# Editing a nanobody against the lipoyl-binding domain of a Rickettsia felis succinyltransferase

An exposed β-strand poses a particular chemical problem. Its backbone offers hydrogen bonds, but a partner has to line up with them while also accommodating the greasy and charged side chains along the way. Such a strand formed the core of this site on the lipoyl-binding domain of the dihydrolipoyllysine-residue succinyltransferase component of the 2-oxoglutarate dehydrogenase complex from Rickettsia felis. The binder was a 114-residue nanobody (VHH).

Target sequence: SVKIIVPSLGESVTEATIAKWYKKEGDPVKTDELLLEIETEKVTLEVNAPCDGTIGKISKTDGANVAVGEEIGEIN

Starting nanobody: QVQLVESGGGLVQAGGSLRLSCAASGSLSSYATMGWYRQAPGKQRELVAAIIEYPFKAYADSVKGRFTLSRDNAKNTVYLQMNSLKPEDTAVYYCNVKDLREYWGQGTQVTVSS

In silico complex, binder last:
């Protein structure tokens, strides 16, 4: 499986919030398909699928606060 | 060792569209960060949009929904489609590539008239 982990955005951005998931556990996905948006103080991150697969565990849902390095979901 | 060629800037009326291109010559890793920053006179350079570490695209909140960043990996080129342009989008737009080293384009002027 491939884990989706909040990337470093530079030292000034340490926290973010899950804005919206566009997929649910069990959904099929293809490479580059939009999965979710993460909101920070200055920017919005779009997270696309890095590979074909199936959405696995979603560790953080809409509205949750997340930190850099935190796992938020996975693709099987 | 990497050279950036920017194109697509110019003068446009408010509400209009422009598409910026940045082609990177030379060797880039598949995980290179590529994107656009802008700087208006008297202001700090700010992030507009970037593809970060492959699966992530970042957009400044001021452009989200109006600008779309895309990449053609075969050409090592990123495009910034700029729609619904506003006078406040007027700035010099810089292509930025971060791999083992950081590279900047020379800048292309975008001017949005009211």
């Amino acid at each position: 499986s491939v884990k989706i982990i909040v990337p470093s955005l530079g030292e000034s951005v340490t926290e973010a919030t899950i804005a919206k998931w566009y997929k649910k556990e069990g959904d099929p996905v293809k490479t580059d398909e939009l999965l979710l948006e993460i909101e920070t103080e200055k920017v919005t991150l779009e997270v696309n699928a890095p590979c074909d697969g199936t959405i696995g565990k979603i560790s953080k849902t809409d509205g949750a606060n997340v930190a850099v390095g935190e796992e938020i979901g996975e693709i099987n | 060792q990497v050279q950036l060629v920017e194109s697509g800037g110019g003068l446009v009326q408010a509400g209009g569209s422009l598409r910026l291109s940045c082609a990177a010559s030379g060797s880039l890793s598949s995980y290179a960060t590529m994107g656009w920053y802008r700087q208006a006179p008297g202001k700090q350079r700010e992030l507009v949009a970037a593809i970060i570490e492959y699966p992530f695209k970042a957009y400044a909140d001021s452009v989200k929904g109006r600008f779309t960043l895309s990449r053609d990996n075969a050409k090592n080129t990123v495009y910034l489609q700029m729609n619904s342009l506003k006078p406040e989008d007027t700035a010099v737009y810089y292509c930025n590539v971060k791999d083992l080293r950081e590279y900047w384009g020379q800048g292309t002027q975008v001017t949005v008239s009211s």

Residues are numbered sequentially along each chain, without an antibody numbering scheme. All structures and binding outcomes here were computed, and none was measured.

In the starting model, the binder's CDR2 and the framework after it ran along the target strand. Binder residues Pro55, Lys57, Tyr59 and Asp61 made backbone hydrogen bonds with the target's Asn48, Glu46, Thr44 and Lys42, respectively. The binder's Phe56 rested against the target's Pro7 and Val47, its Tyr54 lay against Pro50, and its Lys64 formed salt bridges with Glu37 and Glu46. Each trial edited the best design so far and was compared with it.

## Trial 1: p.Tyr59Asn

The CDR2 edit p.Tyr59Asn was predicted to destabilize the complex. Tyrosine had laid its ring against the target's Glu46 while its backbone bonded to Thr44. With asparagine, no reliable binding arrangement emerged. The shorter amide may have been a poor substitute for the ring's broad surface, and Tyr59 stayed.

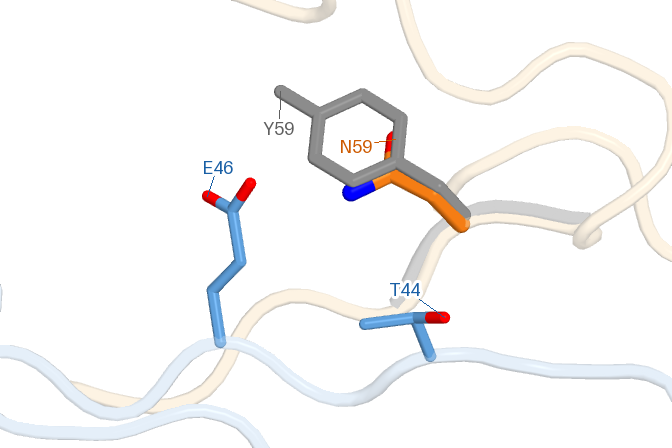
The binder's p.Tyr59Asn is shown with target Thr44 and Glu46, with the old side chain gray, the new one orange and target residues blue. In every panel, a dashed line is a polar contact in that particular model; the text goes by what most predictions agree on, which may be fewer bonds.

## Trial 2: p.Phe56Arg

Also in CDR2, p.Phe56Arg was predicted to destabilize the complex greatly. Phenylalanine had rested on the target's Pro7 and Val47, both nonpolar, whereas the arginine variant could not be placed with confidence. A charged group is costly to shield from water, and this patch probably offered little in return.

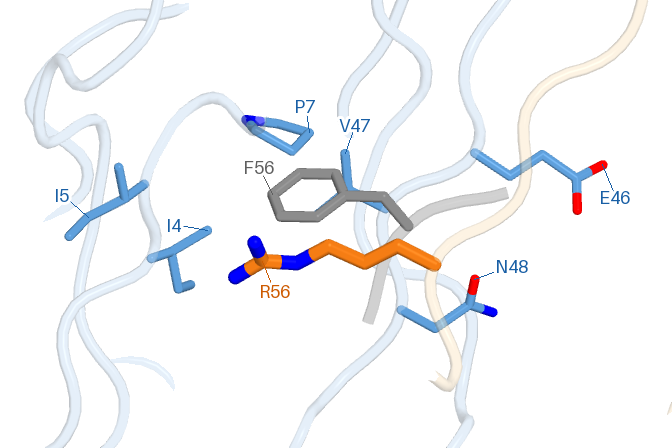
The edit p.Phe56Arg is shown near target Pro7, Glu46 and Val47.

## Trial 3: p.Pro55Ile

With p.Pro55Ile in CDR2, the prediction was a large stabilization of the complex. Isoleucine kept proline's backbone hydrogen bond to the target's Asn48 and its contact with Pro50. Elsewhere, the binder's framework Leu47 came to rest on the target's Val43. The unchanged local contacts did not explain the gain, but isoleucine favors extended backbones and may have helped this segment lie along the strand. This became the best design so far.

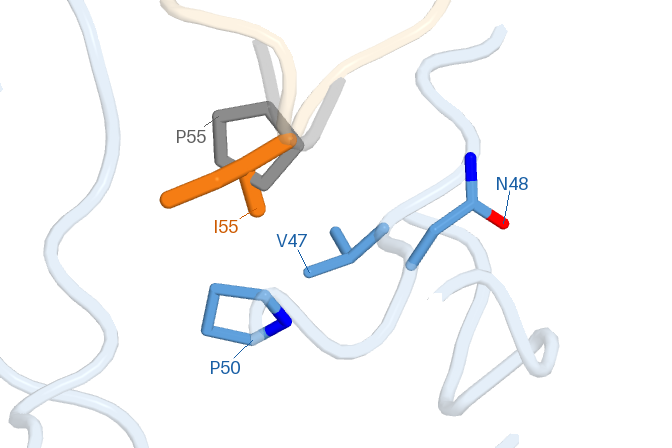
The edit p.Pro55Ile is shown beside target Val47, Asn48 and Pro50.

## Trial 4: p.Ala58Glu

A large destabilization of the complex was predicted for p.Ala58Glu in CDR2. Alanine had only grazed the target's Leu9, Val43, Thr44 and Leu45, while glutamate pressed against Val43 and Leu45. The binder's Phe56 gained the target's Ile38 but lost Leu45, and its Lys57 reached Asn48. Meanwhile, binder Leu47 left target Val43, and binder Tyr59 lost its backbone bond to Thr44. A carboxylate among nonpolar side chains seemed to have disturbed the strand pairing.

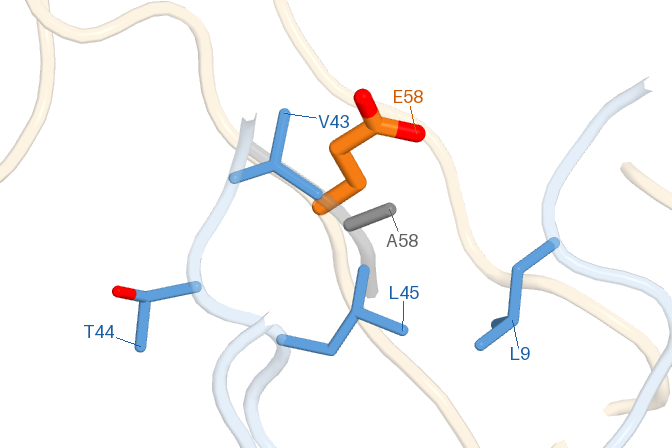
The edit p.Ala58Glu is shown among target Leu9, Val43, Thr44 and Leu45.

## Trial 5: p.Ile55Glu

The edit p.Ile55Glu was predicted to destabilize the complex. Glutamate preserved the backbone pairing with the target's Asn48 and added a further hydrogen bond to that residue, but gave up isoleucine's contact with Pro50. An exposed hydrogen bond competes with water, so it may not have repaid the lost nonpolar contact. Ile55 was retained.

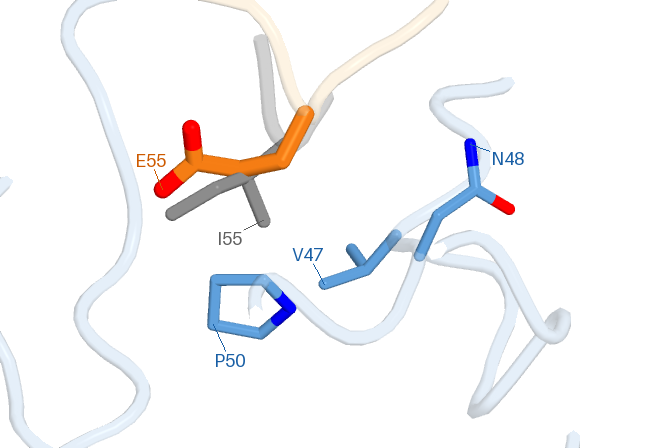
The edit p.Ile55Glu is shown with target Val47, Asn48 and Pro50.

## Trial 6: p.Phe56Met

The complex was predicted to be much destabilized by p.Phe56Met. In the best design so far, the ring lay against the target's Pro7, Leu45 and Val47. Methionine reached Pro7 and Val47 but missed Leu45. Nonpolar character alone was apparently insufficient, perhaps because a slim, flexible chain covered the patch less well than a rigid ring.

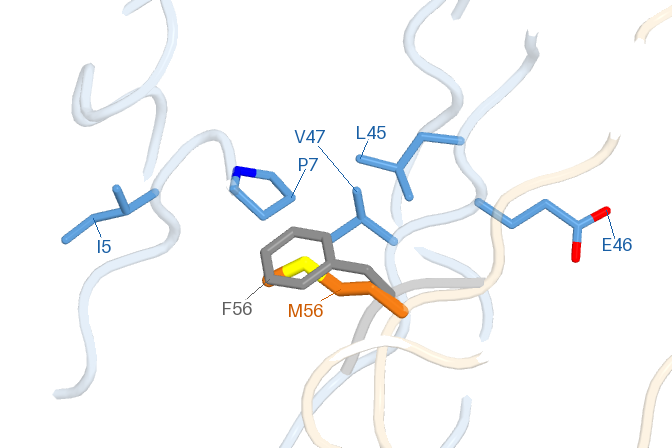
The edit p.Phe56Met is shown near target Pro7, Leu45 and Val47.

## Trial 7: p.Phe56Trp and p.Tyr59Asp

Together, p.Phe56Trp and p.Tyr59Asp were predicted to destabilize the complex severely. Tryptophan kept phenylalanine's contacts with the target's Pro7, Leu45 and Val47, extended to Ile4 and Ile38, and hydrogen-bonded to the backbone of Ile5. Aspartate kept the backbone bond to the target's Thr44, but replaced tyrosine's packing on Glu46 with a nearby like charge. Repulsion could have outweighed the extra contacts, or the indole could itself have fitted poorly. The trial could not separate the two.

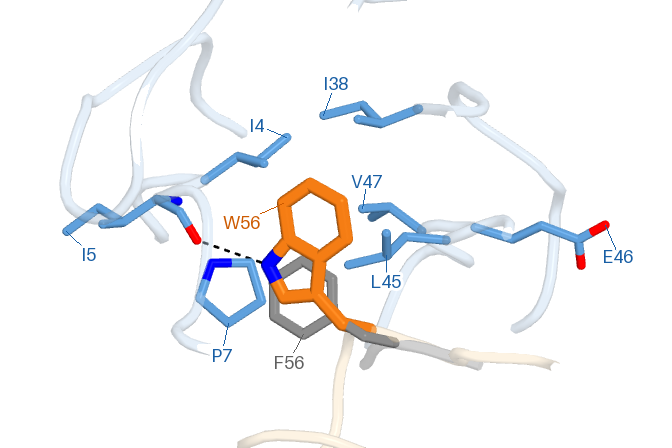
The edit p.Phe56Trp is shown with target Ile4, Ile5, Pro7, Ile38, Leu45 and Val47.

## Trial 8: p.Phe56Leu

For p.Phe56Leu, the prediction was a strongly destabilized complex. Phenylalanine had spanned the target's Pro7, Leu45 and Val47, but leucine yielded no dependable pose whose contacts could be compared. Taken with methionine, this suggested that the patch called for the reach and flat face of a ring.

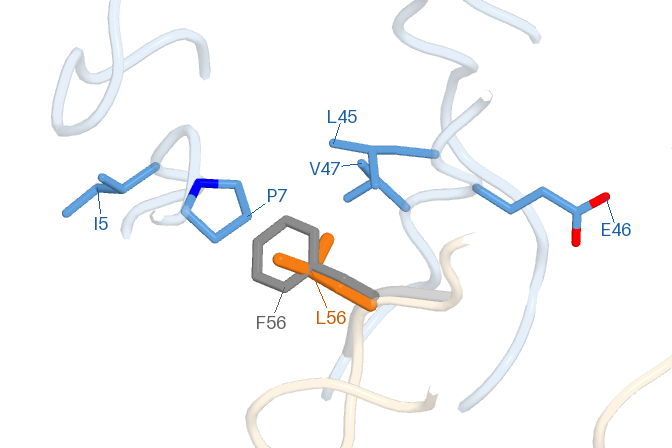
The edit p.Phe56Leu is shown beside target Pro7, Leu45 and Val47.

## Trial 9: p.Ala58Thr

The edit p.Ala58Thr was predicted to destabilize the complex by a wide margin. Where alanine had made only light contact, threonine leaned on the target's Leu45 and hydrogen-bonded to the backbone of Thr44. The binder's Lys57 also reached the target's Asn48. However, the binder's Tyr59 and Asp61 lost their backbone bonds to Thr44 and Lys42, and its Leu47 came away from Val43. The hydroxyl may have competed with the strand pairing.

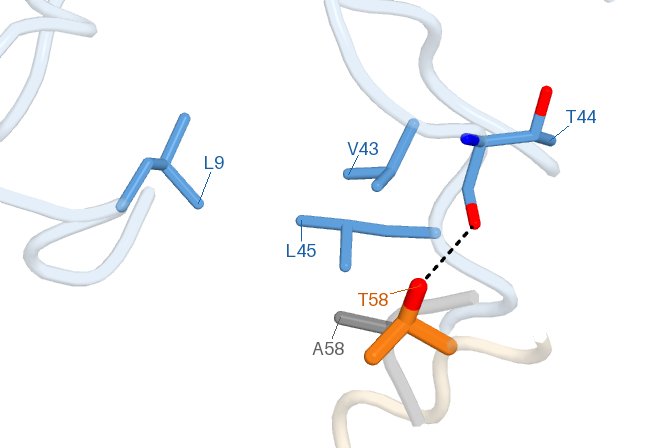
The edit p.Ala58Thr is shown among target Leu9, Val43, Thr44 and Leu45.

## Trial 10: p.Ile55Gly and p.Ala58Glu

Combining p.Ile55Gly with p.Ala58Glu was predicted to leave the complex greatly destabilized. Ile55 had engaged the target's Asn48 and Pro50, and Ala58 had sat lightly against the strand, but the variant had no trustworthy docked arrangement. Glycine removes a side chain and loosens the backbone. Because Glu58 had already fared badly alone, glycine's share of the loss remained unknown.

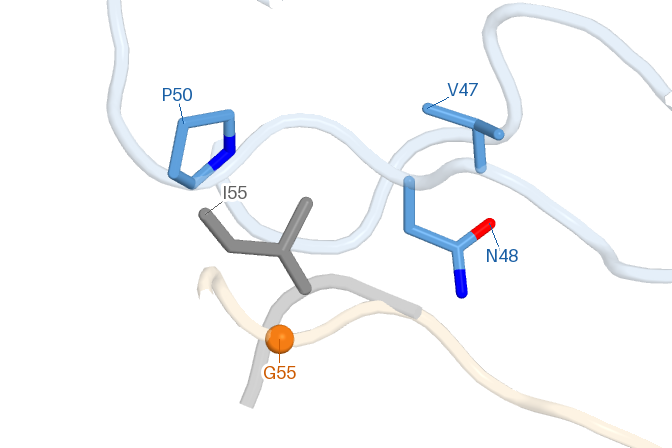
The edit p.Ile55Gly is shown with target Val47, Asn48 and Pro50.

## Trial 11: p.Ala58Pro

The predicted stability of the complex was essentially unchanged by p.Ala58Pro. Proline settled against the target's Leu45, which alanine had only brushed, while the binder's Leu47 lost contact with the target's Val43. No backbone hydrogen bonds were lost. The position therefore seemed able to take slightly more bulk if it was compact and nonpolar. With no clear gain, Ala58 stayed.

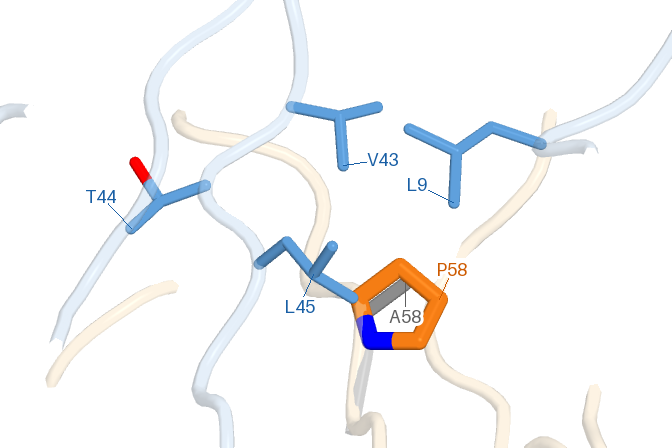
The edit p.Ala58Pro is shown near target Leu9, Val43, Thr44 and Leu45.

## Trial 12: p.Tyr59Trp

A sharp destabilization of the complex was predicted for p.Tyr59Trp. Like tyrosine, tryptophan bonded through its backbone to the target's Thr44 and lay against Glu46, so the contacts did not account for the result. The larger ring system may have fitted less comfortably, but in any case aromatic character alone did not suffice.

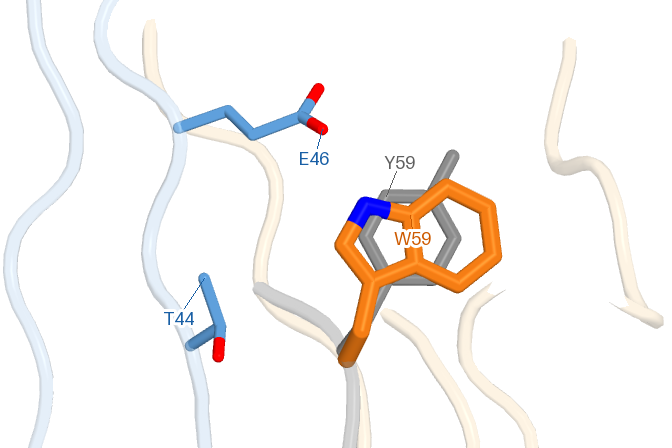
The edit p.Tyr59Trp is shown with target Thr44 and Glu46.

## Trial 13: p.Ile52Val

In CDR2, p.Ile52Val was predicted to destabilize the complex. Isoleucine had skimmed the target's Pro7, Ser8, Leu9 and Leu45. Valine sat more firmly on Pro7, but the binder's Leu47 no longer met the target's Val43. That same contact had been lost without penalty in trial 11, so the contacts gave no clear explanation. Isoleucine's extra carbon may have helped support the loop.

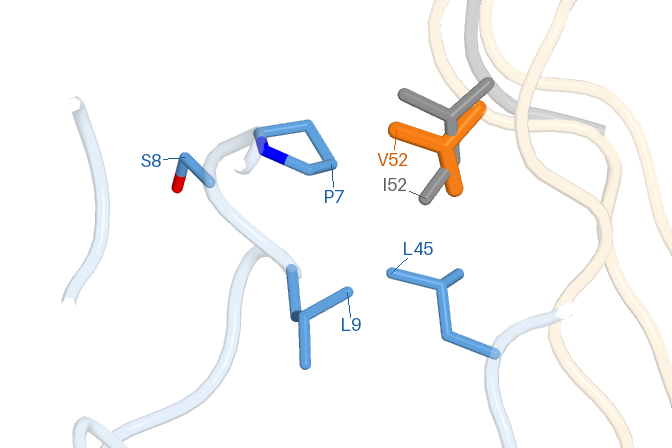
The edit p.Ile52Val is shown beside target Pro7, Ser8, Leu9 and Leu45.

## Trial 14: p.Tyr59Ser

The complex was predicted to be destabilized by p.Tyr59Ser. Serine maintained the backbone bond to the target's Thr44 but lost tyrosine's contact with Glu46. Alongside the asparagine and tryptophan results, this suggested that tyrosine's particular size and shape mattered, beyond the backbone bond that other residues could supply.

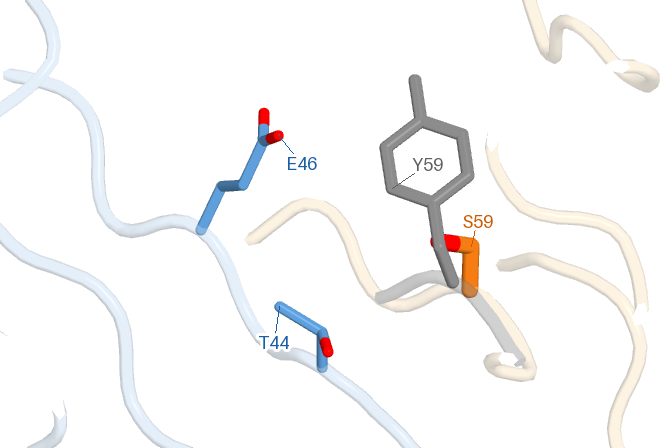
The edit p.Tyr59Ser is shown with target Thr44 and Glu46.

## Trial 15: p.Phe56Arg with Ile55 in place

Made this time in the design carrying Ile55, p.Phe56Arg was again predicted to destabilize the complex greatly. The ring that had covered the target's Pro7, Leu45 and Val47 was gone, and once more no convincing pose was found. The improved neighbor apparently could not offset a charge at this nonpolar patch.

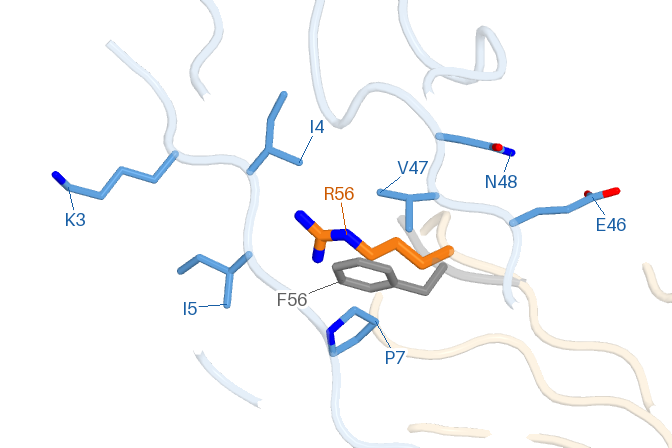
The edit p.Phe56Arg is shown near target Ile4, Pro7, Glu46 and Val47.

## Trial 16: p.Tyr54Lys and p.Lys57Ile

The CDR2 pair p.Tyr54Lys and p.Lys57Ile was predicted to stabilize the complex. By this stage Tyr54 had no persistent contact with the target, and lysine made none either. Ile57 kept the backbone bond that Lys57 had made to the target's Glu46. The contacts thus left the gain unexplained. Isoleucine may have favored the strand conformation, and lysine may have suited an exposed position, but neither edit could be credited alone. Both joined Ile55 in the best design so far.

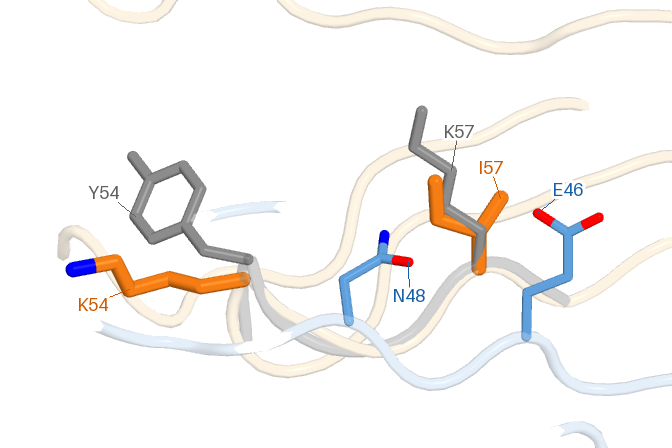
The edits p.Tyr54Lys and p.Lys57Ile are shown with target Glu46 and Asn48.

## Trial 17: p.Ile52Pro and p.Glu53Asp

Made together in CDR2, p.Ile52Pro and p.Glu53Asp were predicted to destabilize the complex substantially. Ile52 had by now settled on the target's Pro7, and proline contacted Leu9 instead. Aspartate, like glutamate before it, hardly reached Pro7. Proline restricts the backbone and may have reshaped the loop, although the shorter acid could also have contributed.

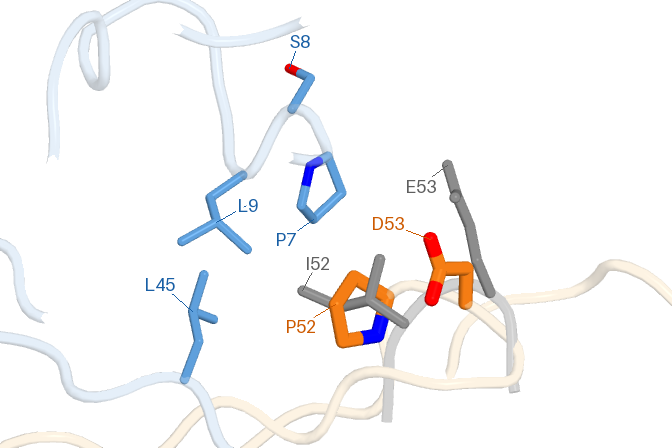
The edits p.Ile52Pro and p.Glu53Asp are shown near target Pro7, Ser8, Leu9 and Leu45.

## Trial 18: p.Ile55Pro and p.Ile57Lys

Restoring starting residues through p.Ile55Pro and p.Ile57Lys was predicted to cause a large destabilization of the complex. The backbone bonds to the target's Asn48 and Glu46 survived, but position 55 lost its contact with Pro50. The result agreed with the advantage of Ile55 in trial 3, without revealing how much Ile57 contributed.

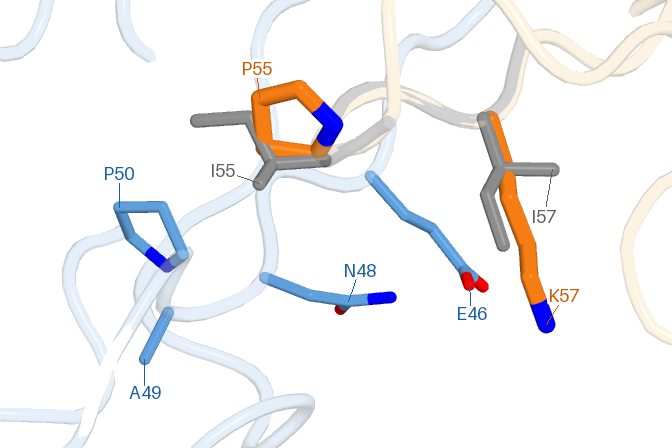
The edits p.Ile55Pro and p.Ile57Lys are shown with target Glu46, Asn48, Ala49 and Pro50.

## Trial 19: p.Ala58Ser

The edit p.Ala58Ser was predicted to destabilize the complex heavily. Alanine had lightly touched the target's Val43, Thr44 and Leu45, and the serine variant gave no reliable pose. Serine is scarcely larger than alanine, and the bulkier proline had been tolerated, so polarity seemed a likelier problem than size.

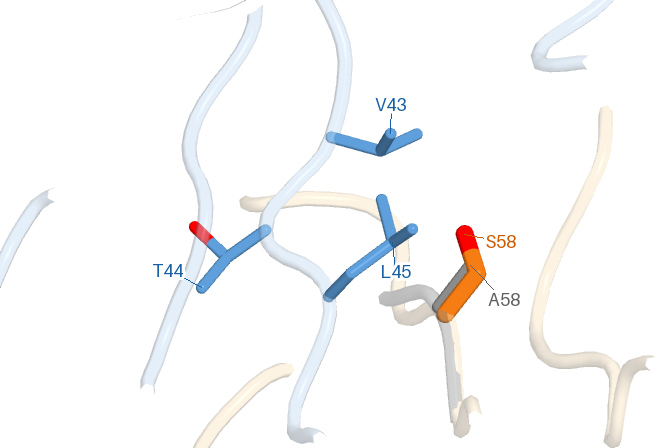
The edit p.Ala58Ser is shown beside target Val43, Thr44 and Leu45.

## The resulting design and what the target wants

The best design overall came from trial 16 and carried p.Tyr54Lys, p.Pro55Ile and p.Lys57Ile. It was predicted to form a far more stable complex than the starting nanobody, and its interface was modelled with confidence.

Final nanobody: QVQLVESGGGLVQAGGSLRLSCAASGSLSSYATMGWYRQAPGKQRELVAAIIEKIFIAYADSVKGRFTLSRDNAKNTVYLQMNSLKPEDTAVYYCNVKDLREYWGQGTQVTVSS

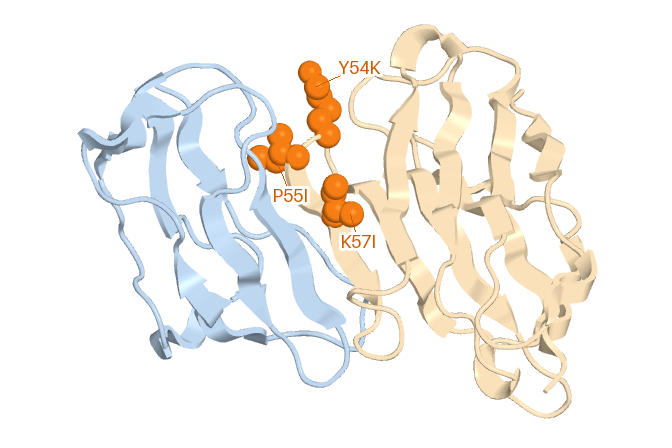
The whole final complex is shown with the target pale blue, the binder pale orange and the side chains that differ from the start as orange spheres.

The predictions favored a binder that paired along the target strand, with backbone hydrogen bonds from its positions 55, 57, 59 and 61 to the target's Asn48, Glu46, Thr44 and Lys42. At binder position 55 they favored isoleucine, nonpolar and suited to a strand, against the target's Pro50. Ile57 and Lys54 were favorable as a pair.

Binder position 56 did best with phenylalanine, which in the final model covered the target's Ile4, Pro7, Leu45 and Val47. Arginine, methionine and leucine all fell far short, and tryptophan was never tested alone. Position 59 preferred tyrosine against the target's Glu46 over both small polar residues and tryptophan. Position 58 called for a compact nonpolar residue, alanine or proline, and position 52 did best with isoleucine near the target's Pro7.

The framework completed the interface, with binder Leu47 on target Val43, Asp61 against Lys42, Val43 and Thr44, and Lys64 salt-bridged to Glu37 and Glu46. These positions were never edited, so their preferences remained untested.

The predictions argued against polar side chains at binder position 58, a charge at 55 or 56, and, less certainly, an acid at 59 beside the target's Glu46. Added contacts alone were a poor guide. The favored designs kept the strand pairing intact and presented well-fitting nonpolar side chains to the target's nonpolar surface.